# An antibody Fv against a bacterial DUF3768 domain-containing protein

Target, a DUF3768 domain-containing protein: MTNPKTLRIRELNDTLRRTGLGGNILITRGIKSLSDIAMLSAIEHVRTFDAFTPDNDPHGEHDFGSFSIEGRKVFWKIDYYAPDMLHGSEDPADPTQTRRVLTIMLAEEY

Starting heavy (HC) and light (LC) chains, each numbered sequentially: VH: QVQLVQSGAEVKKPGSSVKVSCKASGGISSTYFIHWVRQAPGQGLEWIGRIMPLYDVTNYNQKFKGRATITADKSTSTAYMELSSLRSEDTAVYYCARGEHRVPPLLAYWGQGTLVTVSS VL: QIQLTQSPSSLSASVGDRVTITCSASSSVNRLYWYQQKPGKAPKAWIYYTSNLASGVPSRFSGSGSGTDYTLTISSLQPEDFATYYCQQNDGGLVTFGGGTKVEIK

Computed backbone of the complex, before any changes:
């Protein structure tokens, strides 16, 4: 049973992942080093990702996932910072207190 | 509450191998990295490597590539670090440590340490 | 691989003194972490994201810095602060620690 705060965090995370709204998206050097087609495919796979399970999403926040592109394992992760980017967010369910950052990276860069 | 319980102290001869275990009593989350860090007597902390059990993703300190092997068994909630071709300078306390959800790079939980003594 | 150099390697100070420990990175890092270790014990997480205190850490501790230069400060040293302090960073899945700073109470 998922509590209301977790559902709110999940909703905010899903909005960022699917639409790019509500946070920043970062692409690492590892992902940029792939072919242009592979890089664009990785970005699209993140946008459409829905393969959450109890094992890979034990907190129910939809803040992490993995898939393979051309034999390379890709991770994506949403992190919650305070607006100053120096502290962790005090309340990830409150976007006025949170700067969300979605990072798309090779698994070895995580 | 996460607790990491490590296997007991070991005395080894040069040239042999040692395998240290680390069991997470609160369960091992397959999405966390388990890190291995050692500390020789009177010395600082030295990172050996890490594993994310769900995807079997490992990273090693280059110094230990070829000698260190980090594995995990999700069914027993246990991570392992094996170090081969032991030398006297491998005498150290070996720690396992785990990240935490909101601050993944922070080694928030530490095992009690396992003393490995390599003596001829 | 990023190298972390801590300074000083050891220091001795009186109760009540202000103590500053530095950690210099060989290239820019975004965030730095600090650990406290007492003899015979595992390290404890102390400061994360450069300046956030871990749970239970007294407010006399603070962290600051950016780029390559980071500090841990104890505003008024207490006897229980006798320990070795390590900085740590994580760059692309590769973790490094500083060499440690041993704080001794006079």
């Amino acid at each position: 049973m998922t509590n209301p705060k977790t559902l709110r965090i999940r909703e905010l995370n899903d909005t960022l992942r699917r639409t790019g709204l509500g946070g920043n998206i970062l692409i690492t050097r590892g992902i940029k080093s792939l072919s242009d087609i592979a890089m664009l495919s990785a970005i699209e796979h993140v946008r459409t990702f829905d393969a959450f399970t109890p094992d890979n999403d034990p907190h129910g926040e939809h803040d992490f996932g993995s898939f393979s592109i051309e034999g390379r394992k890709v991770f994506w992760k949403i992190d919650y910072y305070a607006p100053d980017m120096l502290h962790g967010s005090e309340d990830p369910a409150d976007p006025t207190q949170t700067r969300r950052v979605l990072t798309i990276m090779l698994a070895e860069e995580y | 509450q996460v607790q990491l319980v490590q296997s007991g102290a070991e005395v080894k001869k040069p040239g042999s191998s040692v395998k240290v275990s680390c069991k997470a009593s609160g369960g091992i989350s397959s999405t966390y990295f388990i890190h291995w860090v050692r500390q020789a007597p009177g010395q600082g902390l030295e990172w050996i490597g890490r594993i994310m059990p769900l995807y079997d993703v490992t990273n090693y300190n280059q110094k230990f590539k070829g000698r260190a092997t980090i594995t995990a068994d999700k069914s027993t909630s246990t991570a392992y670090m094996e170090l081969s071709s032991l030398r006297s300078e491998d005498t150290a306390v070996y720690y396992c440590a785990r990240g935490e959800h909101r601050v993944p790079p922070l080694l928030a939980y530490w095992g009690q340490g396992t003393l490995v003594t390599v003596s001829s | 691989q990023i190298q972390l150099t801590q300074s000083p390697s050891s220091l001795s100070a009186s109760v009540g003194d202000r103590v500053t420990i530095t950690c210099s990175a060989s290239s820019s890092v975004n965030r730095l972490y600090w650990y406290q270790q007492k003899p015979g014990k595992a390290p404890k997480a102390w400061i994360y994201y450069t300046s956030n205190l871990a749970s239970g850490v007294p407010s006399r501790f603070s962290g600051s810095g950016s780029g390559t230069d980071y500090t841990l400060t104890i505003s008024s040293l207490q006897p229980e602060d006798f320990a070795t302090y390590y900085c740590q960073q994580n760059d692309g899945g590769l973790v490094t620690f500083g060499g440690g700073t041993k704080v001794e109470i006079k």

All structures and outcomes described here were computed, not measured.

## Trial 1: HC Ser30→Thr

Predicted binding after HC Ser30→Thr remained comparable. This CDR-H1 serine only grazed target Asp55, whereas threonine hydrogen-bonded to its backbone. The added bond brought no evident benefit, and the starting sequence remained the working design.

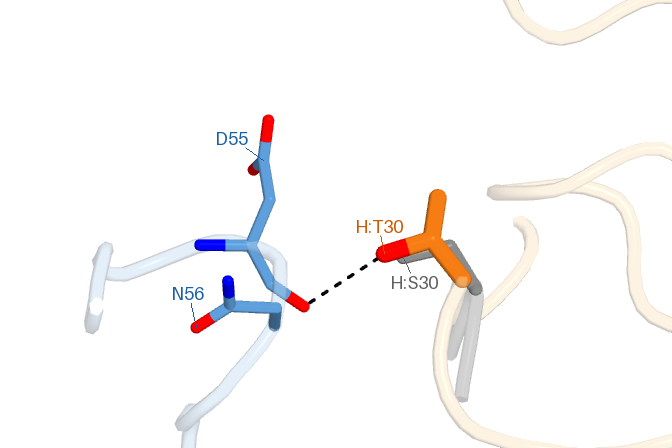
HC Ser30→Thr beside target Asp55 and Asn56, with the old side chain gray, the new one orange and target residues blue. Here and below, any dashes link polar atoms that lie close in one sampled model; the discussion ignores those that don't recur across predictions.

## Trial 2: HC Arg50→Ile

With HC Arg50→Ile in place, the binder was predicted to fall far short of the working design. The CDR-H2 arginine had hydrogen-bonded to the backbone of Tyr110, the target's last residue. Isoleucine's short, nonpolar side chain cannot supply that bond, which may explain why the variant could not be reliably positioned.

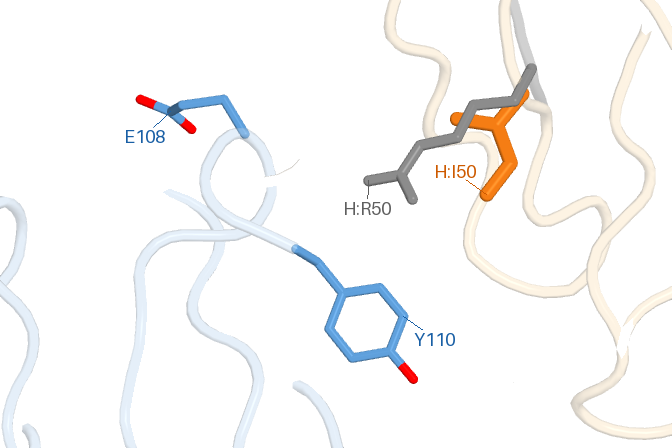
HC Arg50→Ile beside target Glu108 and Tyr110.

## Trial 3: HC His101→Asp

HC His101→Asp made predicted binding weaker. In CDR-H3, histidine had rested against target His59 and Glu61 and hydrogen-bonded to target Glu61 and Asp63. Aspartate kept only the His59 contact, and HC Tyr32 lost its hydrogen bond to that residue. A carboxylate was probably unwelcome beside two acidic side chains.

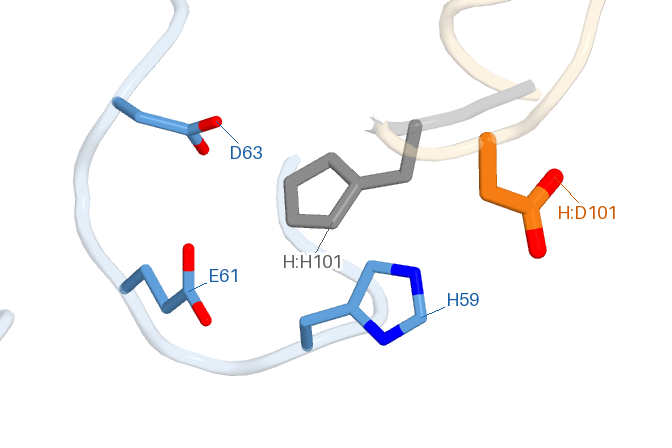
HC His101→Asp beside target His59, Glu61 and Asp63.

## Trial 4: HC His101→Lys

Once HC His101→Lys was made, the modelled interaction was severely undermined. No dependable bound structure emerged. Positive charge alone apparently did not satisfy this acidic patch, perhaps because flexible lysine cannot reproduce the shape and hydrogen-bond geometry of an imidazole ring.

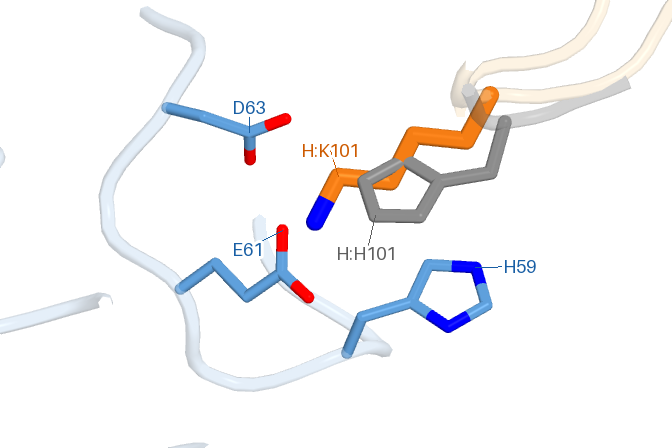
HC His101→Lys, laid onto the earlier design's pose, beside target His59, Glu61 and Asp63.

## Trial 5: HC Tyr55→Trp + HC His101→Leu

This trial combined HC Tyr55→Trp + HC His101→Leu. Relative to the working design, predicted affinity was sharply lowered. Tyr55, in CDR-H2, had lain against target Phe64, Ser66, Lys73 and Phe75, but the variant's placement was uncertain. Tryptophan added bulk and leucine removed histidine's hydrogen-bonding groups, so either or both could have been responsible.

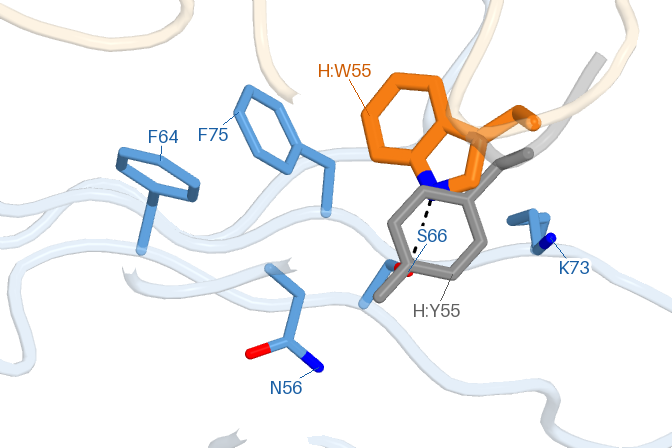
HC Tyr55→Trp beside target Phe64, Ser66, Lys73 and Phe75.

## Trial 6: HC Arg102→Val

Predicted binding after HC Arg102→Val deteriorated greatly. The CDR-H3 arginine had formed a salt bridge with target Glu61 and leaned on target Tyr80. Valine gave no trustworthy complex, plausibly because it had neither the reach nor the polarity to engage those partners.

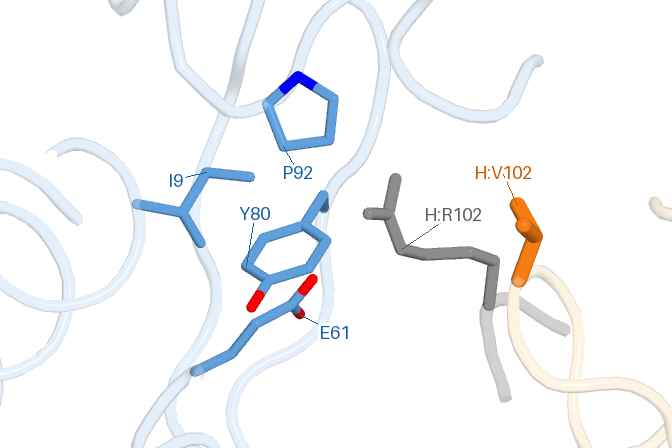
HC Arg102→Val, laid onto the earlier design's pose, beside target Glu61, Tyr80 and Pro92.

## Trial 7: HC Tyr55→Phe

With HC Tyr55→Phe in place, the binder was predicted to underperform the working design by a wide margin. Only a hydroxyl was removed, yet the binding geometry became uncertain. Tyrosine had shown no hydrogen bond to the target, so its contacts did not explain so large a loss.

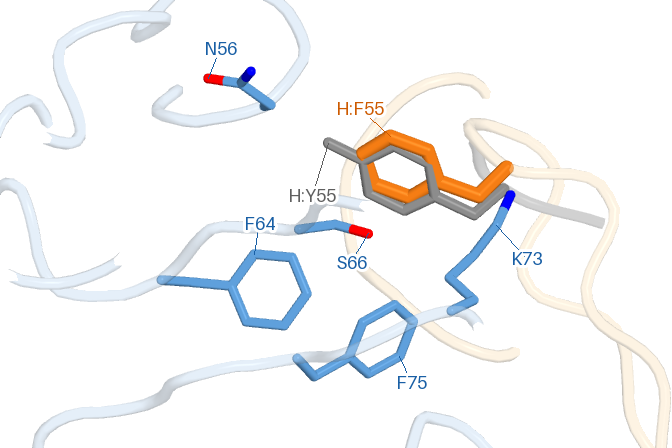
HC Tyr55→Phe beside target Phe64, Ser66, Lys73 and Phe75.

## Trial 8: LC Thr50→Asn

LC Thr50→Asn made predicted binding stronger. This CDR-L2 threonine had no persistent contact, and asparagine merely brushed target Leu86. Elsewhere, LC Asn90 gained a hydrogen bond to the backbone of target Tyr110, and HC Asn59 settled against target Glu108, so the benefit may have been indirect. The replacement entered the working design.

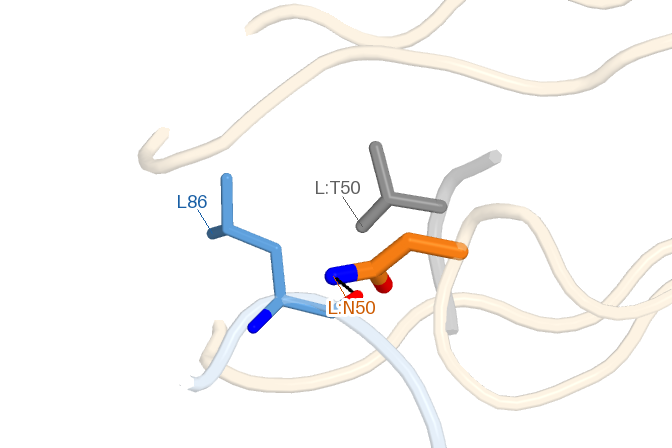
LC Thr50→Asn beside target Leu86.

## Trial 9: HC Ser29→Phe

Once HC Ser29→Phe was made, the computed interaction was greatly weakened. The CDR-H1 serine had lightly touched target Asp55, whereas phenylalanine found no lasting partner. Despite gains elsewhere, HC Thr31 lost contact with target Phe64, and LC Tyr49 and Asn52 lost contacts with target Gly88. Accommodating the large ring may have shifted the Fv.

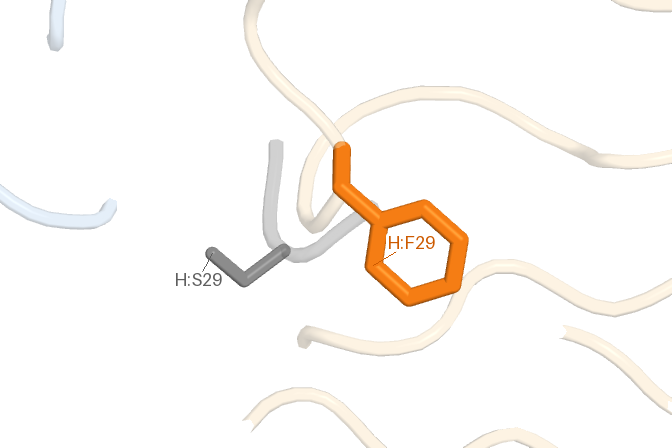
HC Ser29→Phe, with the old binder laid onto the new pose and no target residue near enough to draw.

## Trial 10: HC Pro105→His

The replacement here was HC Pro105→His. Relative to the working design, predicted affinity was raised. The CDR-H3 proline had made no consistent contact, while histidine just reached target Tyr110. HC His101 also gained packing against target Asp63, and LC Arg31 bonded to the backbone of target Met85, although two other contacts lapsed. Removing proline's constraint may have let the loop settle better. The histidine was retained.

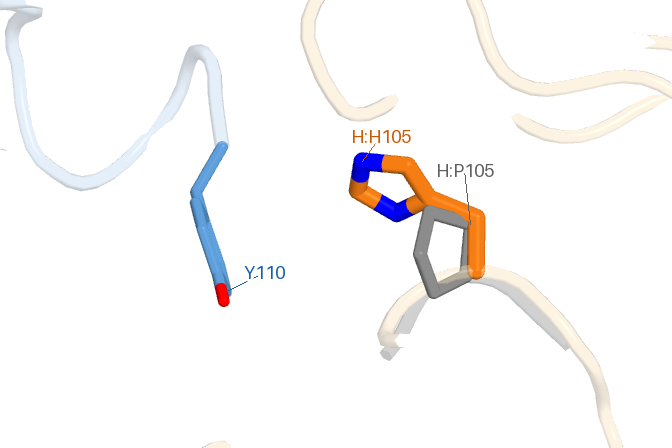
HC Pro105→His beside target Tyr110.

## Trial 11: HC Ser30→Leu + HC Leu54→Glu

Predicted binding after HC Ser30→Leu + HC Leu54→Glu deteriorated sharply. In the working design, HC Ser30 now hydrogen-bonded to the backbone of target Asp55, a contact that leucine lost. In CDR-H2, Leu54 had fitted against target Asp55 and Asn56, which glutamate only skimmed. Repulsion between the acids was plausible, but the two replacements' effects could not be separated.

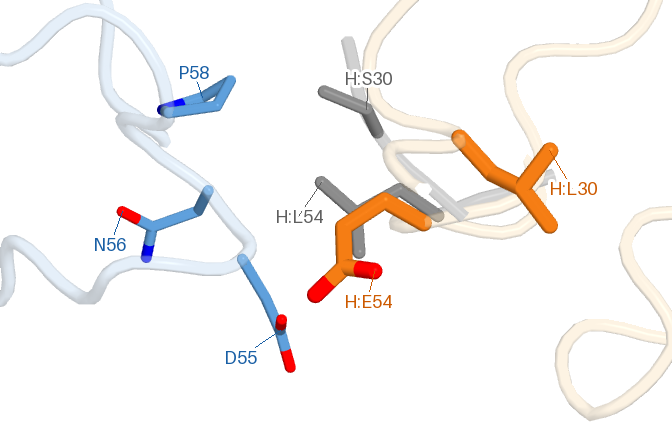
HC Ser30→Leu + HC Leu54→Glu beside target Asp55, Asn56 and Pro58.

## Trial 12: HC Tyr55→Gln

HC Tyr55→Gln made computed binding much weaker. Glutamine hydrogen-bonded to target Ser66 and Lys73 and still met target Phe75, but left target Phe64. HC Asn59 also lost its bond to the backbone of target Glu108. Taken with the phenylalanine result, this suggested that the site needed tyrosine's ring and hydroxyl together.

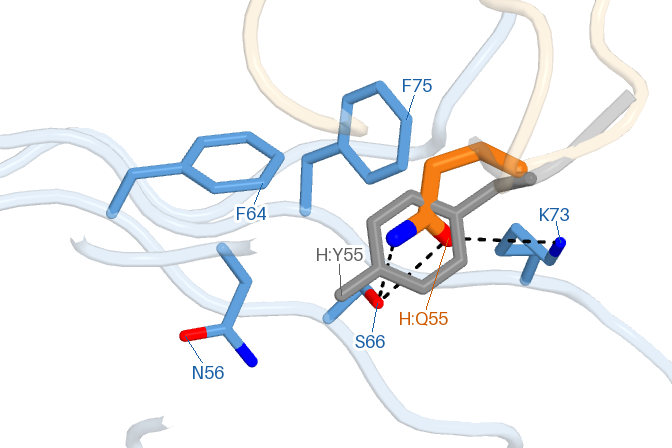
HC Tyr55→Gln beside target Phe64, Ser66, Lys73 and Phe75.

## Trial 13: HC His101→Met

Once HC His101→Met was made, the predicted interaction was undermined. Methionine exchanged histidine's contacts with target His59 and Asp63 for packing against target Phe64, Lys77 and Tyr110, and its backbone bonded to that lysine. These gains apparently did not compensate for losing the hydrogen bond to the acidic patch.

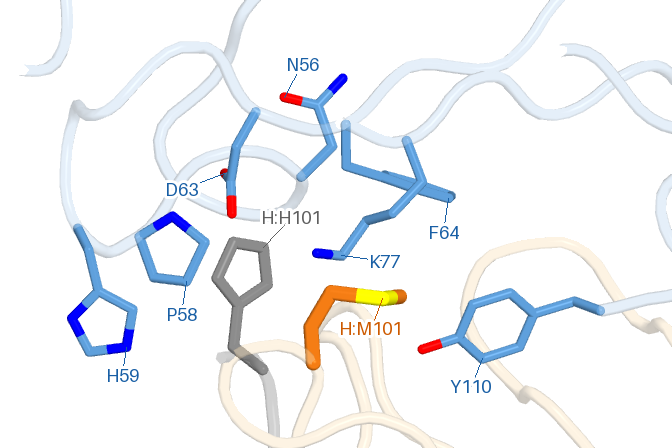
HC His101→Met beside target His59, Asp63, Phe64, Lys77 and Tyr110.

## Trial 14: HC Thr31→Pro + LC Arg31→Phe

This trial paired HC Thr31→Pro + LC Arg31→Phe. Predicted affinity rose above that of the working design. In CDR-H1, proline kept threonine's contacts with target Asn56 and Phe64 and added target Pro58. In CDR-L1, phenylalanine gave up arginine's bond to the backbone of target Met85 but lay against target Tyr81, Met85 and Leu86. Broader nonpolar packing probably helped, though neither replacement was tested alone. Both were carried forward.

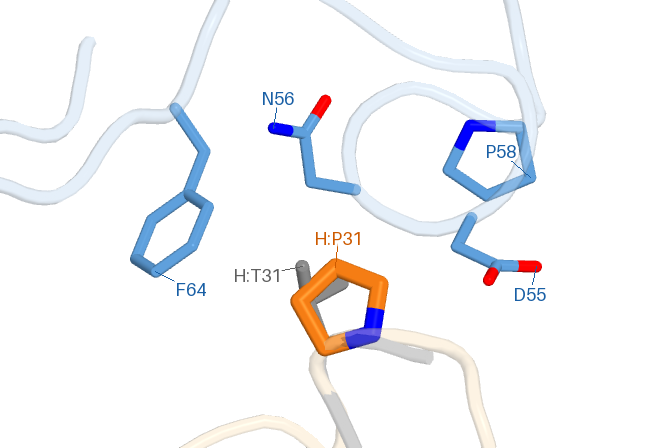
HC Thr31→Pro beside target Asn56, Pro58 and Phe64.

## Trial 15: HC His101→Arg + HC Arg102→Tyr

Predicted binding after HC His101→Arg + HC Arg102→Tyr deteriorated. HC Arg101 formed a salt bridge with target Glu61 and hydrogen-bonded to target His59, but lacked histidine's bond to target Asp63. HC Tyr102 replaced the original salt bridge to Glu61 with a hydrogen bond, keeping contact with target Tyr80 but not Pro92. Moving the positive charge along the loop apparently gave a poorer fit.

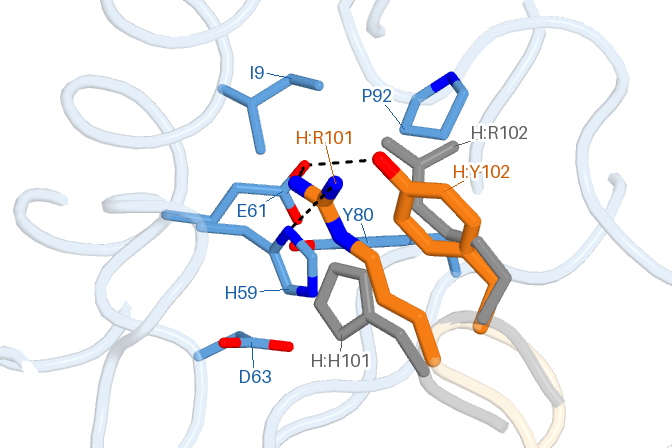
HC His101→Arg + HC Arg102→Tyr beside target His59, Glu61, Asp63, Tyr80 and Pro92.

## Trial 16: HC Ser30→Gly + HC Arg102→Tyr

With HC Ser30→Gly + HC Arg102→Tyr in place, the binder was predicted to roughly match the working design. Glycine, like serine, made only glancing contact with target Asp55. Tyrosine hydrogen-bonded to target Glu61 and packed against it and target Tyr80 and Pro92, although HC His101 lost its bond to target Asp63. Unless glycine masked a loss, tyrosine could stand in for arginine, pointing to HC His101→Arg as the likelier liability in the previous trial. Neither replacement was kept.

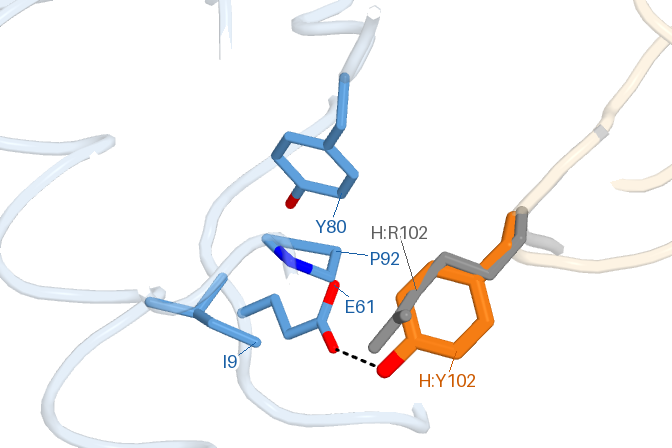
HC Arg102→Tyr beside target Glu61, Tyr80 and Pro92.

## The resulting design

The best design carried HC Thr31→Pro + HC Pro105→His + LC Arg31→Phe + LC Thr50→Asn. It was predicted to bind far better than the starting Fv, with a confidently modelled interface.

Its sequence: VH: QVQLVQSGAEVKKPGSSVKVSCKASGGISSPYFIHWVRQAPGQGLEWIGRIMPLYDVTNYNQKFKGRATITADKSTSTAYMELSSLRSEDTAVYYCARGEHRVPHLLAYWGQGTLVTVSS VL: QIQLTQSPSSLSASVGDRVTITCSASSSVNFLYWYQQKPGKAPKAWIYYNSNLASGVPSRFSGSGSGTDYTLTISSLQPEDFATYYCQQNDGGLVTFGGGTKVEIK

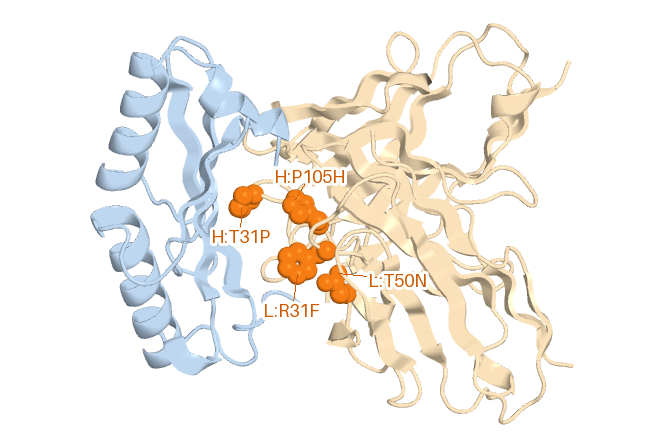
The whole final complex, with the target pale blue, the binder pale orange and side chains that differ from the start as orange spheres.

## What this target wants from a binder

At the target's acidic loop, the predictions favored histidine at HC 101, bonding to Glu61 and Asp63, over every alternative tried. Beside it, HC 102 appeared to need a long side chain able to bond to target Glu61 and reach target Tyr80: arginine, or possibly tyrosine. The target's strand surface around Phe64 and Phe75 favored tyrosine at HC 55, supported by HC Met52 and Val57. Target Tyr110 was held through its backbone by HC Arg50 and LC Asn90, with HC Phe33, Pro104 and His105 packed around it.

Predicted gains came from around these anchors. Proline at HC 31 and phenylalanine at LC 31 were favored as a pair. Histidine at HC 105 and asparagine at LC 50 engaged previously idle positions, the latter ultimately bonding to the backbone of target Leu86.

The predictions disfavored short nonpolar residues at HC 50 and 102, a bulky ring at HC 29, loss of either ring or hydroxyl at HC 55, and leucine at HC 30 combined with glutamate at HC 54. New hydrogen bonds or complementary charge did not make up for replacing HC Tyr55 or His101.